Side-chain changes in a minibinder designed against Xylella fastidiosa acireductone dioxygenase

Target, acireductone dioxygenase: MSRLRIFDDHTPNTPFFVSKEQAQITAELHKIGITFERWEATQAIEPGATAEQVMAAYRADIDRLIATHGFKTVDVISIAPDNAKREEMRAKFLEEHFHKEDEVRFFVAGSGLFTVHSGNKVYEIECVKNDLIAIPDGTLHWFDMGAAPYFVAIRFFTEPDGWVGHFTGTDIAQRFPRYIPEGCQSAH

Starting minibinder, 88 residues: GNSSFTIYFYVVSPSGRTYSNEFTNTLDYLLFLLKVLSEDVKNKEELEEKFKEEVEEAREEKGELSEEELVEILYKVIEEYKEKEEAQ

A model of the two together, with the target as the first chain:
Amino acid sequence: MSRLRIFDDHTPNTPFFVSKEQAQITAELHKIGITFERWEATQAIEPGATAEQVMAAYRADIDRLIATHGFKTVDVISIAPDNAKREEMRAKFLEEHFHKEDEVRFFVAGSGLFTVHSGNKVYEIECVKNDLIAIPDGTLHWFDMGAAPYFVAIRFFTEPDGWVGHFTGTDIAQRFPRYIPEGCQSAH
Amino acid sequence: GNSSFTIYFYVVSPSGRTYSNEFTNTLDYLLFLLKVLSEDVKNKEELEEKFKEEVEEAREEKGELSEEELVEILYKVIEEYKEKEEAQ
Repeated sequence: MSRLRIFDDHTPNTPFFVSKEQAQITAELHKIGITFERWEATQAIEPGATAEQVMAAYRADIDRLIATHGFKTVDVISIAPDNAKREEMRAKFLEEHFHKEDEVRFFVAGSGLFTVHSGNKVYEIECVKNDLIAIPDGTLHWFDMGAAPYFVAIRFFTEPDGWVGHFTGTDIAQRFPRYIPEGCQSAH
Repeated sequence: GNSSFTIYFYVVSPSGRTYSNEFTNTLDYLLFLLKVLSEDVKNKEELEEKFKEEVEEAREEKGELSEEELVEILYKVIEEYKEKEEAQ
């Protein structure tokens, strides 16, 4: 299930808060302007599925979100452990960056580690199927999909170039733990 | 190759119309985005050529361009071209 760990940004080995309770995760992230919700991912999607398959399966939800929130761009990331570009894709998001636009990310399969740096604290969020996270523009973050990535996420941005990452140049992300999923997906 | 990774973009134009396509590289996405953001431009072929020229000129000056730099060129070209059409 989803997990939140919170660290002081100078003590990467010692979280001062750990929770797998949805209500606690939501409440802590809300304090820093981040919405964290669970949505029912009603369509079965296997990581590695084409973006067209994912978009078709979630078209009604995507259209509704565009209409009600004014999103201008939607993309799909779908990756399985046998993807030949997995190391390149992992490296693309692994350093601290921000987007100049609001982002919503909906996980429809698998898992990943979404980490936010705010107020001298680091919020490490293990996101799984059914998790939706809304991140305001300018939020410092990074994402680690792991060495054997296995997830599908639908991303929404408020402007057509919202997907562009603006990297801070800091090495803070390197000081925090790399993502190692706990094990079998069906056991969770 | 054996890659199953493709980025699919669903983009809302200034008039509210939606467009979608699949892309495996940034430049092809930006050419698509150019057309979506300039749906009211009469000579889209001229606009596309101007964008390609600006990208090529920047590459000759700076070498490899970042995604940020390419997007900056995109919006610059769109704005300049729309100003020319409004002045007519």

In the starting model, the binder's first strand paired with the target strand spanning Lys72 to Val76. Some of its side chains faced a target helix bearing Met55, Ile62 and Ile66, while others faced the target's Thr73, Asp75 and Trp163. The binder's first and third helices met the target loop from Pro160 to His166. All structures and binding outcomes described here were predicted by computation, not measured. Each mutant was made from, and compared with, the best design so far, called the baseline.

The first mutant, F9M, replaced a phenylalanine on the binder's first strand that lay against the target's Thr73, Asp75 and Trp163. Predicted binding was about the same, and the change was not kept. Met9 still reached Asp75 and Trp163, suggesting that an aromatic ring was dispensable here.

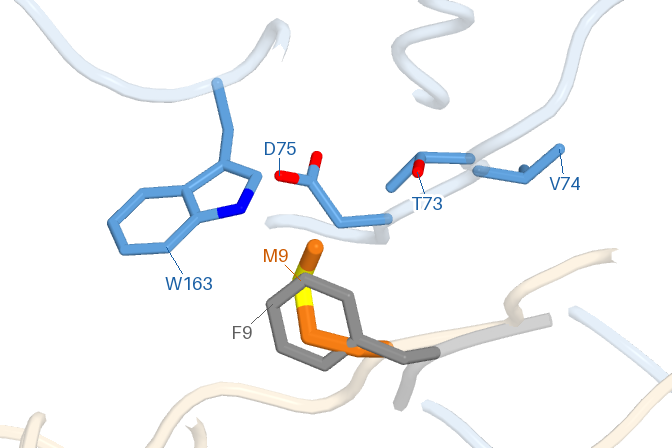
F9M beside target Thr73, Asp75 and Trp163, with the old side chain gray, the new one orange and target residues blue. Here and below, any dashes link polar atoms that lie close in one sampled model; the text follows the consensus of the predictions, so the two can differ.

N2D+F9R altered the same phenylalanine along with binder Asn2, a loop residue with no consistent target contact. This mutant scored slightly above the baseline and replaced it. Asp2 found no partner, whereas Arg9 stayed against target Trp163 and formed a salt bridge with target Asp75. Pairing with that carboxylate may have outweighed the nearby positive charge of target Arg155.

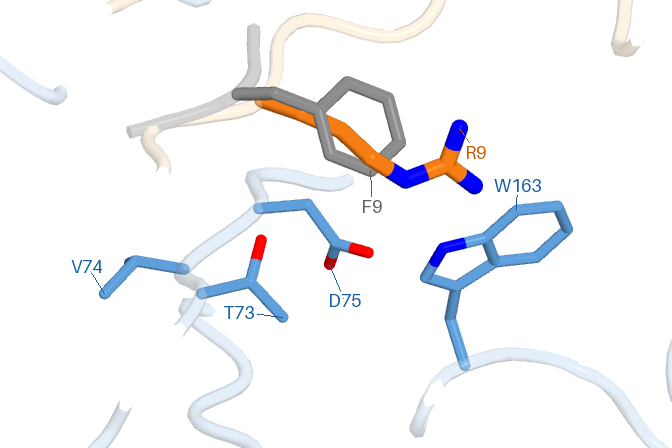
F9R with target Thr73, Val74, Asp75 and Trp163.

Y29L, in the binder's first helix, removed a tyrosine that touched target Trp163 and hydrogen-bonded to the backbone of target Pro160. The predicted effect was neutral, so Tyr29 stayed. Leucine preserved the tryptophan contact without the hydrogen bond, which implied that this bond contributed little.

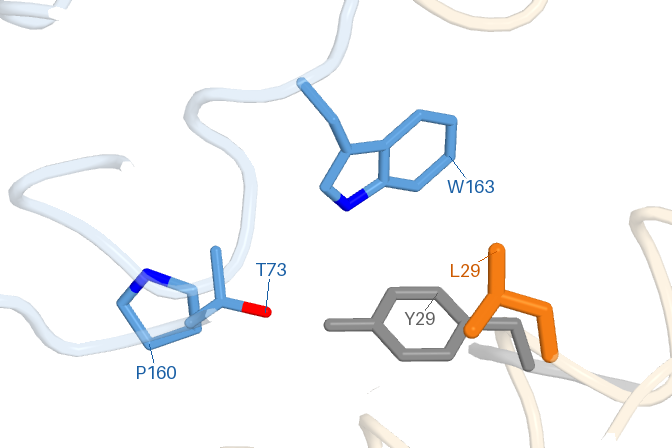
Y29L with target Thr73, Pro160 and Trp163.

Y8L+N21H+E72P changed the binder's first strand, second strand and third helix, respectively. Tyr8 had rested on the target's Ala51 and Met55, while Asn21 and Glu72 had no regular partners there. Predicted binding was far stronger, and all three changes were carried forward. Leu8 added target Glu52 to the tyrosine's contacts, and binder Leu30 and Leu37 reached target Trp163 and Pro160, respectively. Leucine may have fitted the target helix better, but its share could not be separated from indirect effects of the other changes.

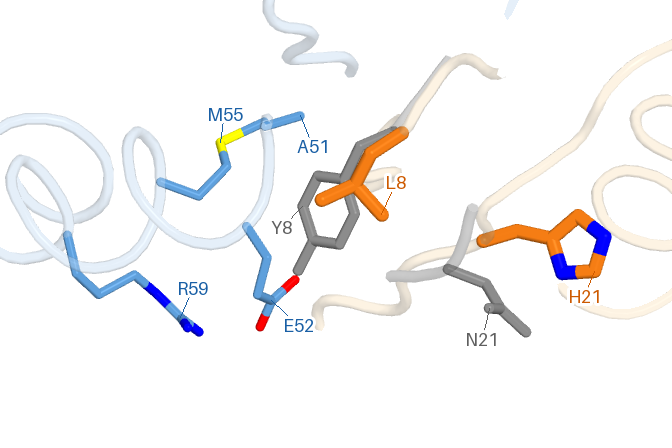
Y8L and N21H with target Ala51, Glu52, Met55 and Arg59.

In R9M+L30N, the binder residues replaced were the arginine paired with target Asp75 and a first-helix leucine touching target Trp163. The mutant scored far below the baseline and was discarded. The binder shifted on the target, Met9 touched Asp75 without a salt bridge, and Asn30 made no lasting contact. Losing the charge pair, the nonpolar cover on Trp163, or both could have been responsible.

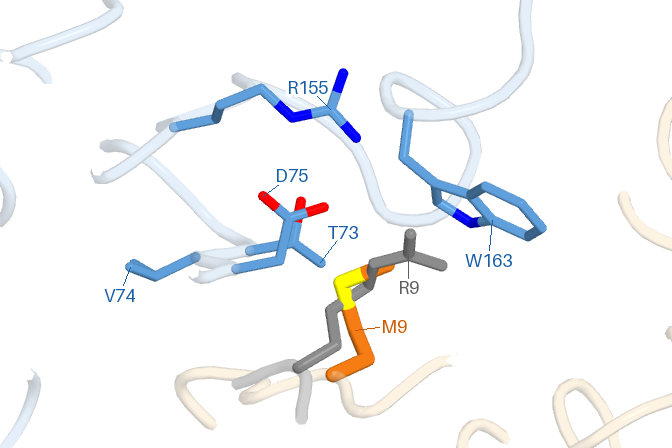
R9M with target Thr73, Asp75, Arg155 and Trp163.

D2N restored the original residue near the binder's amino terminus, where Asp2 had no stable target contact. Predicted binding was essentially unchanged, and Asp2 remained. Asn2 formed hydrogen bonds with target Gly48 and Asn83, while binder Glu67 lost its salt bridge to target Lys92. The tie suggested that Arg9 had supplied the earlier small gain from N2D+F9R.

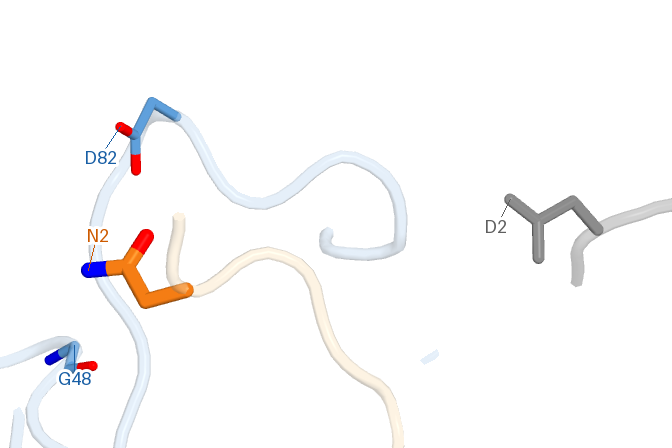
D2N near target Gly48 and Asp82, with the old binder laid onto the new pose.

Y10V shortened a first-strand binder residue whose side chain touched target Met55 and Arg59 and whose backbone paired with target Val74. The mutant slightly outperformed the baseline in silico and took its place. Val10 kept the Met55 contact and the backbone pairing but no longer reached Arg59. A nonpolar side chain less bulky than tyrosine may have sat more easily beside the target helix.

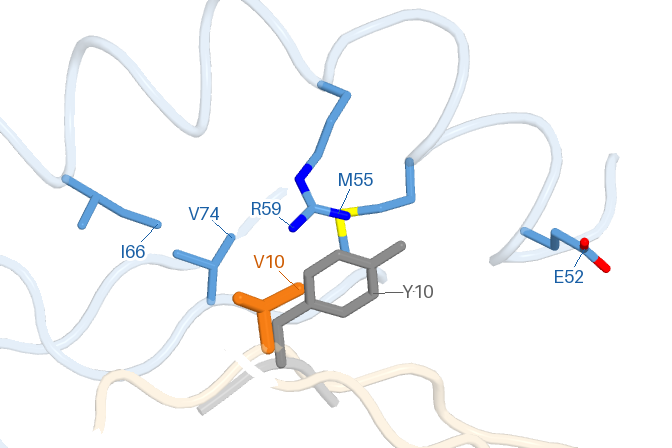
Y10V with target Met55, Arg59, Ile66 and Val74.

V11Y+Y29F enlarged binder Val11, which only grazed the target's Lys72, Thr73 and Pro160, and removed the hydroxyl from binder Tyr29, next to target Trp163. The predicted effect was strongly negative, and neither change was kept. The binder could not be placed reliably, so no new contacts could be described. Because position 29 had already tolerated leucine, crowding by the ring at position 11 seemed the likelier cause.

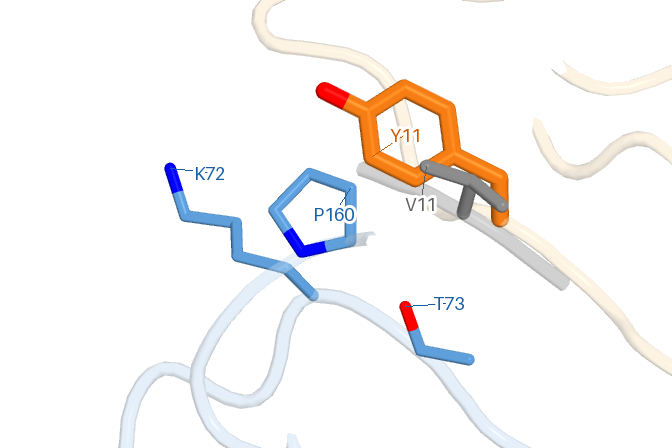
V11Y with target Lys72, Thr73 and Pro160.

Y29V+E67D shortened binder side chains that both lay against target Trp163; Glu67, in the third helix, also formed a salt bridge with target Lys92. Predicted binding was far weaker, and the baseline stood. Val29 and Asp67 retained those interactions, so their contacts did not explain the drop. Elsewhere, binder Val12 lost target Ile66 and binder Val71 lost Trp163, possibly reflecting a poorer overall fit.

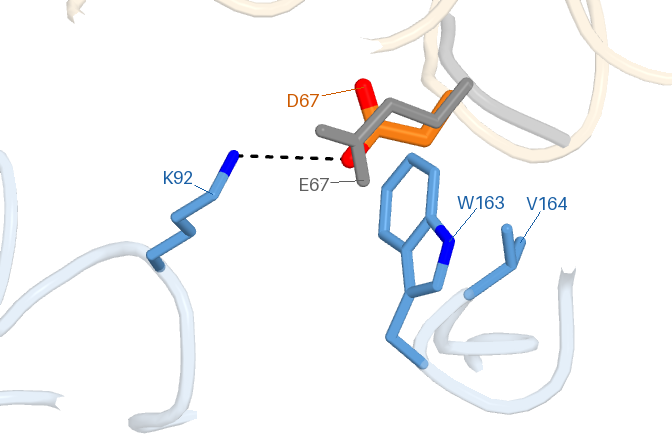
E67D with target Lys92, Trp163 and Val164.

V12F+E68L replaced binder Val12, which touched target Ile66 and Lys72 and paired with the latter's backbone, and binder Glu68, which hydrogen-bonded to target His166 from the third helix. The mutant underperformed by a wide margin in silico and was dropped. Phe12 kept the valine's contacts, Leu68 touched His166 without a hydrogen bond, and binder Leu8 and Leu30 parted from target Met55 and Trp163, respectively. Either the added bulk or the missing polar bond might have mattered.

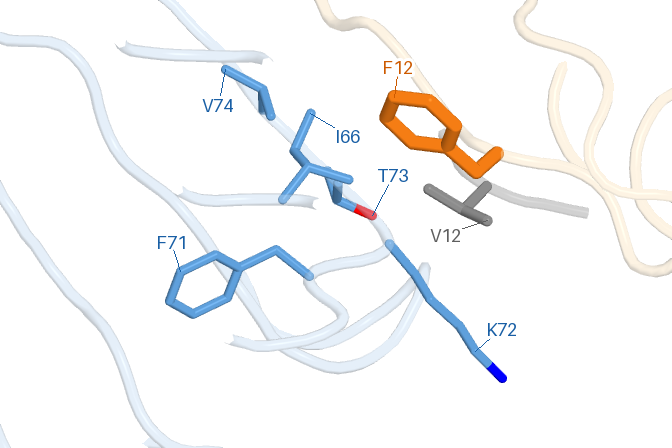
V12F with target Ile66, Phe71, Lys72 and Val74.

V12D put a carboxylate in place of the same valine, next to target Ile66 and Lys72. It scored far below the baseline and was not retained. Asp12 preserved the backbone pairing but lost the side-chain packing against both residues. This spot probably favored a nonpolar group, since a charge is costly to shield from water, and aspartate is also a poor strand former.

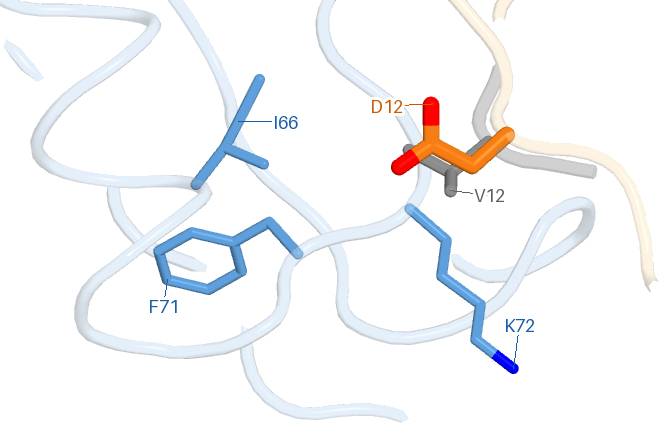
V12D with target Ile66, Phe71 and Lys72.

L8Y+S38A+E67D changed binder Leu8, which met target Ala51, Glu52 and Met55; binder Ser38, a loop residue without a regular contact; and binder Glu67, the partner of target Lys92. The combination was expected to hurt binding and was set aside. Tyr8 kept the helix contacts and gained backbone pairing with target Val76, Ala38 remained unengaged, and Asp67 lacked the salt bridge this time. The result was compatible with a preference for Leu8 or Glu67 but isolated neither.

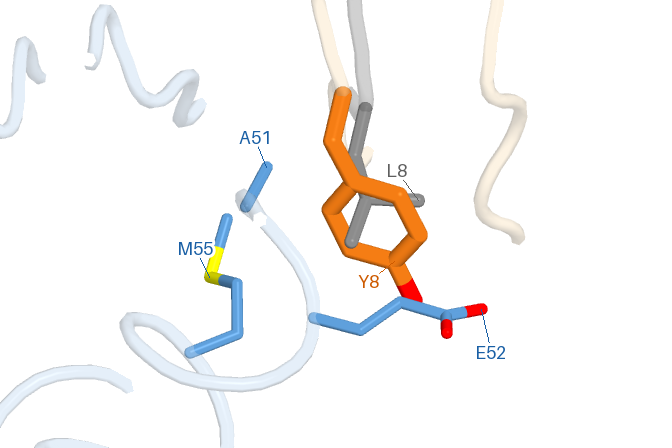
L8Y with target Ala51, Glu52 and Met55.

R9L+V10Y+V12P altered the binder's first strand, where Arg9 paired with target Asp75, Val10 touched target Met55 and Val12 bonded to the backbone of target Lys72. The predicted effect was strongly negative, leaving the baseline in place. No dependable bound arrangement emerged. Proline lacks an amide hydrogen and could have disrupted strand pairing, and leucine could not form a salt bridge, but the individual effects were unresolved.

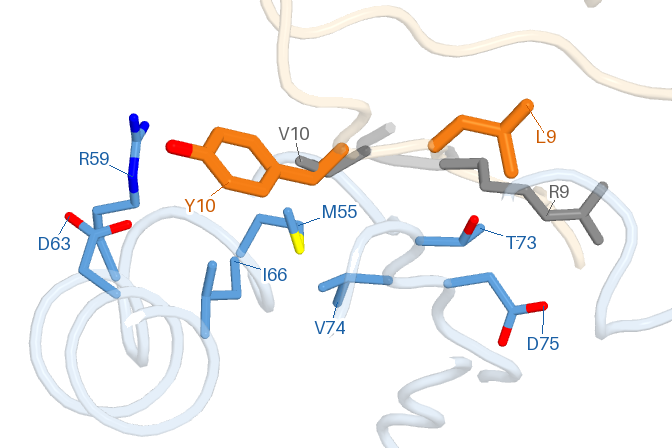
V10Y and R9L with target Met55, Arg59, Val74 and Asp75.

V10M lengthened the binder valine that lay against target Met55. The change was expected to help slightly and entered the baseline. Met10 maintained that contact and the backbone pairing with target Val74 while extending to target Arg59 and Ile62. Its flexible, nonpolar chain probably followed the helix surface better than either a short valine or a rigid tyrosine ring.

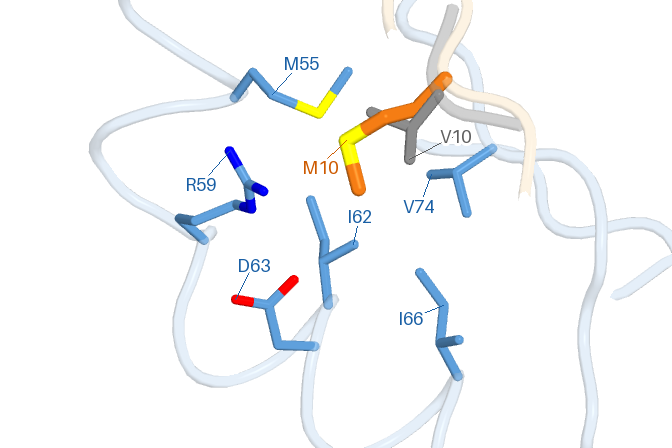
V10M with target Met55, Arg59, Ile62 and Val74.

M10Y+N25D+E67A replaced that methionine, the binder loop residue Asn25, which had no persistent contact, and binder Glu67, which engaged target Lys92 and Trp163. Predicted binding was weaker, and the changes were not adopted. Tyr10 added a backbone hydrogen bond to target Thr73 but missed target Ile62, Asp25 gained no partner, and Ala67 kept only the Trp163 contact. The lost helix packing and the lost salt bridge were both plausible causes.

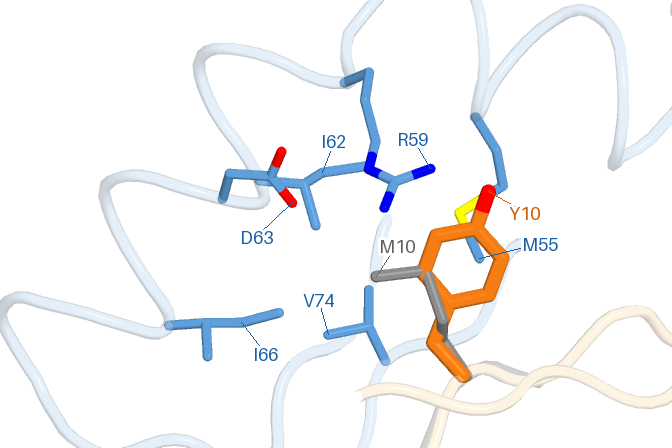
M10Y with target Met55, Arg59, Ile62 and Val74.

The best design overall carried N2D+Y8L+F9R+Y10M+N21H+E72P. Its predicted binding was far stronger than that of the starting design, and its interface was modelled with confidence.

Final minibinder: GDSSFTILRMVVSPSGRTYSHEFTNTLDYLLFLLKVLSEDVKNKEELEEKFKEEVEEAREEKGELSEEELVPILYKVIEEYKEKEEAQ

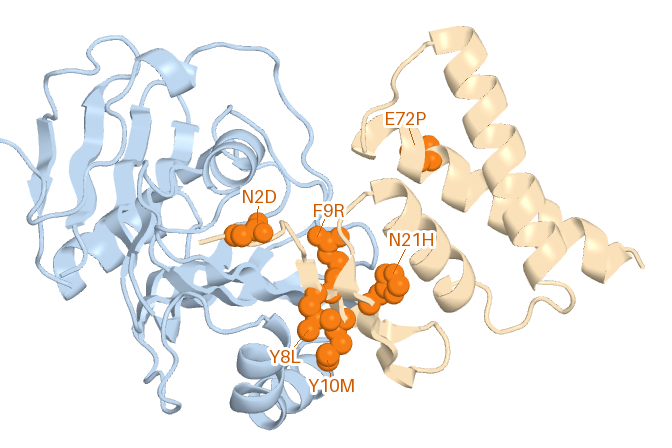
The final complex, with the target pale blue, the binder pale orange and side chains that differ from the start shown as orange spheres.

Overall, the predictions favored a binder strand paired with the backbone of target Lys72, Val74 and Val76. On the side facing the target helix, they favored moderately sized nonpolar residues at binder positions 8, 10 and 12: leucine, methionine and valine, although Leu8 was never tested alone. On the other side, they favored arginine at position 9, opposite target Asp75. The best model also surrounded target Pro160 and Trp163 with binder Tyr29, Leu30, Leu37 and Val71, and placed binder Glu67 and Glu68 against target Lys92 and His166, respectively.

The predictions argued most directly against aspartate at binder position 12. With less certainty, because the changes came in combinations, they also disfavored aromatic rings at positions 11 and 12, proline in the pairing strand, a polar residue at position 30, and replacement of Arg9, Glu67 or Glu68.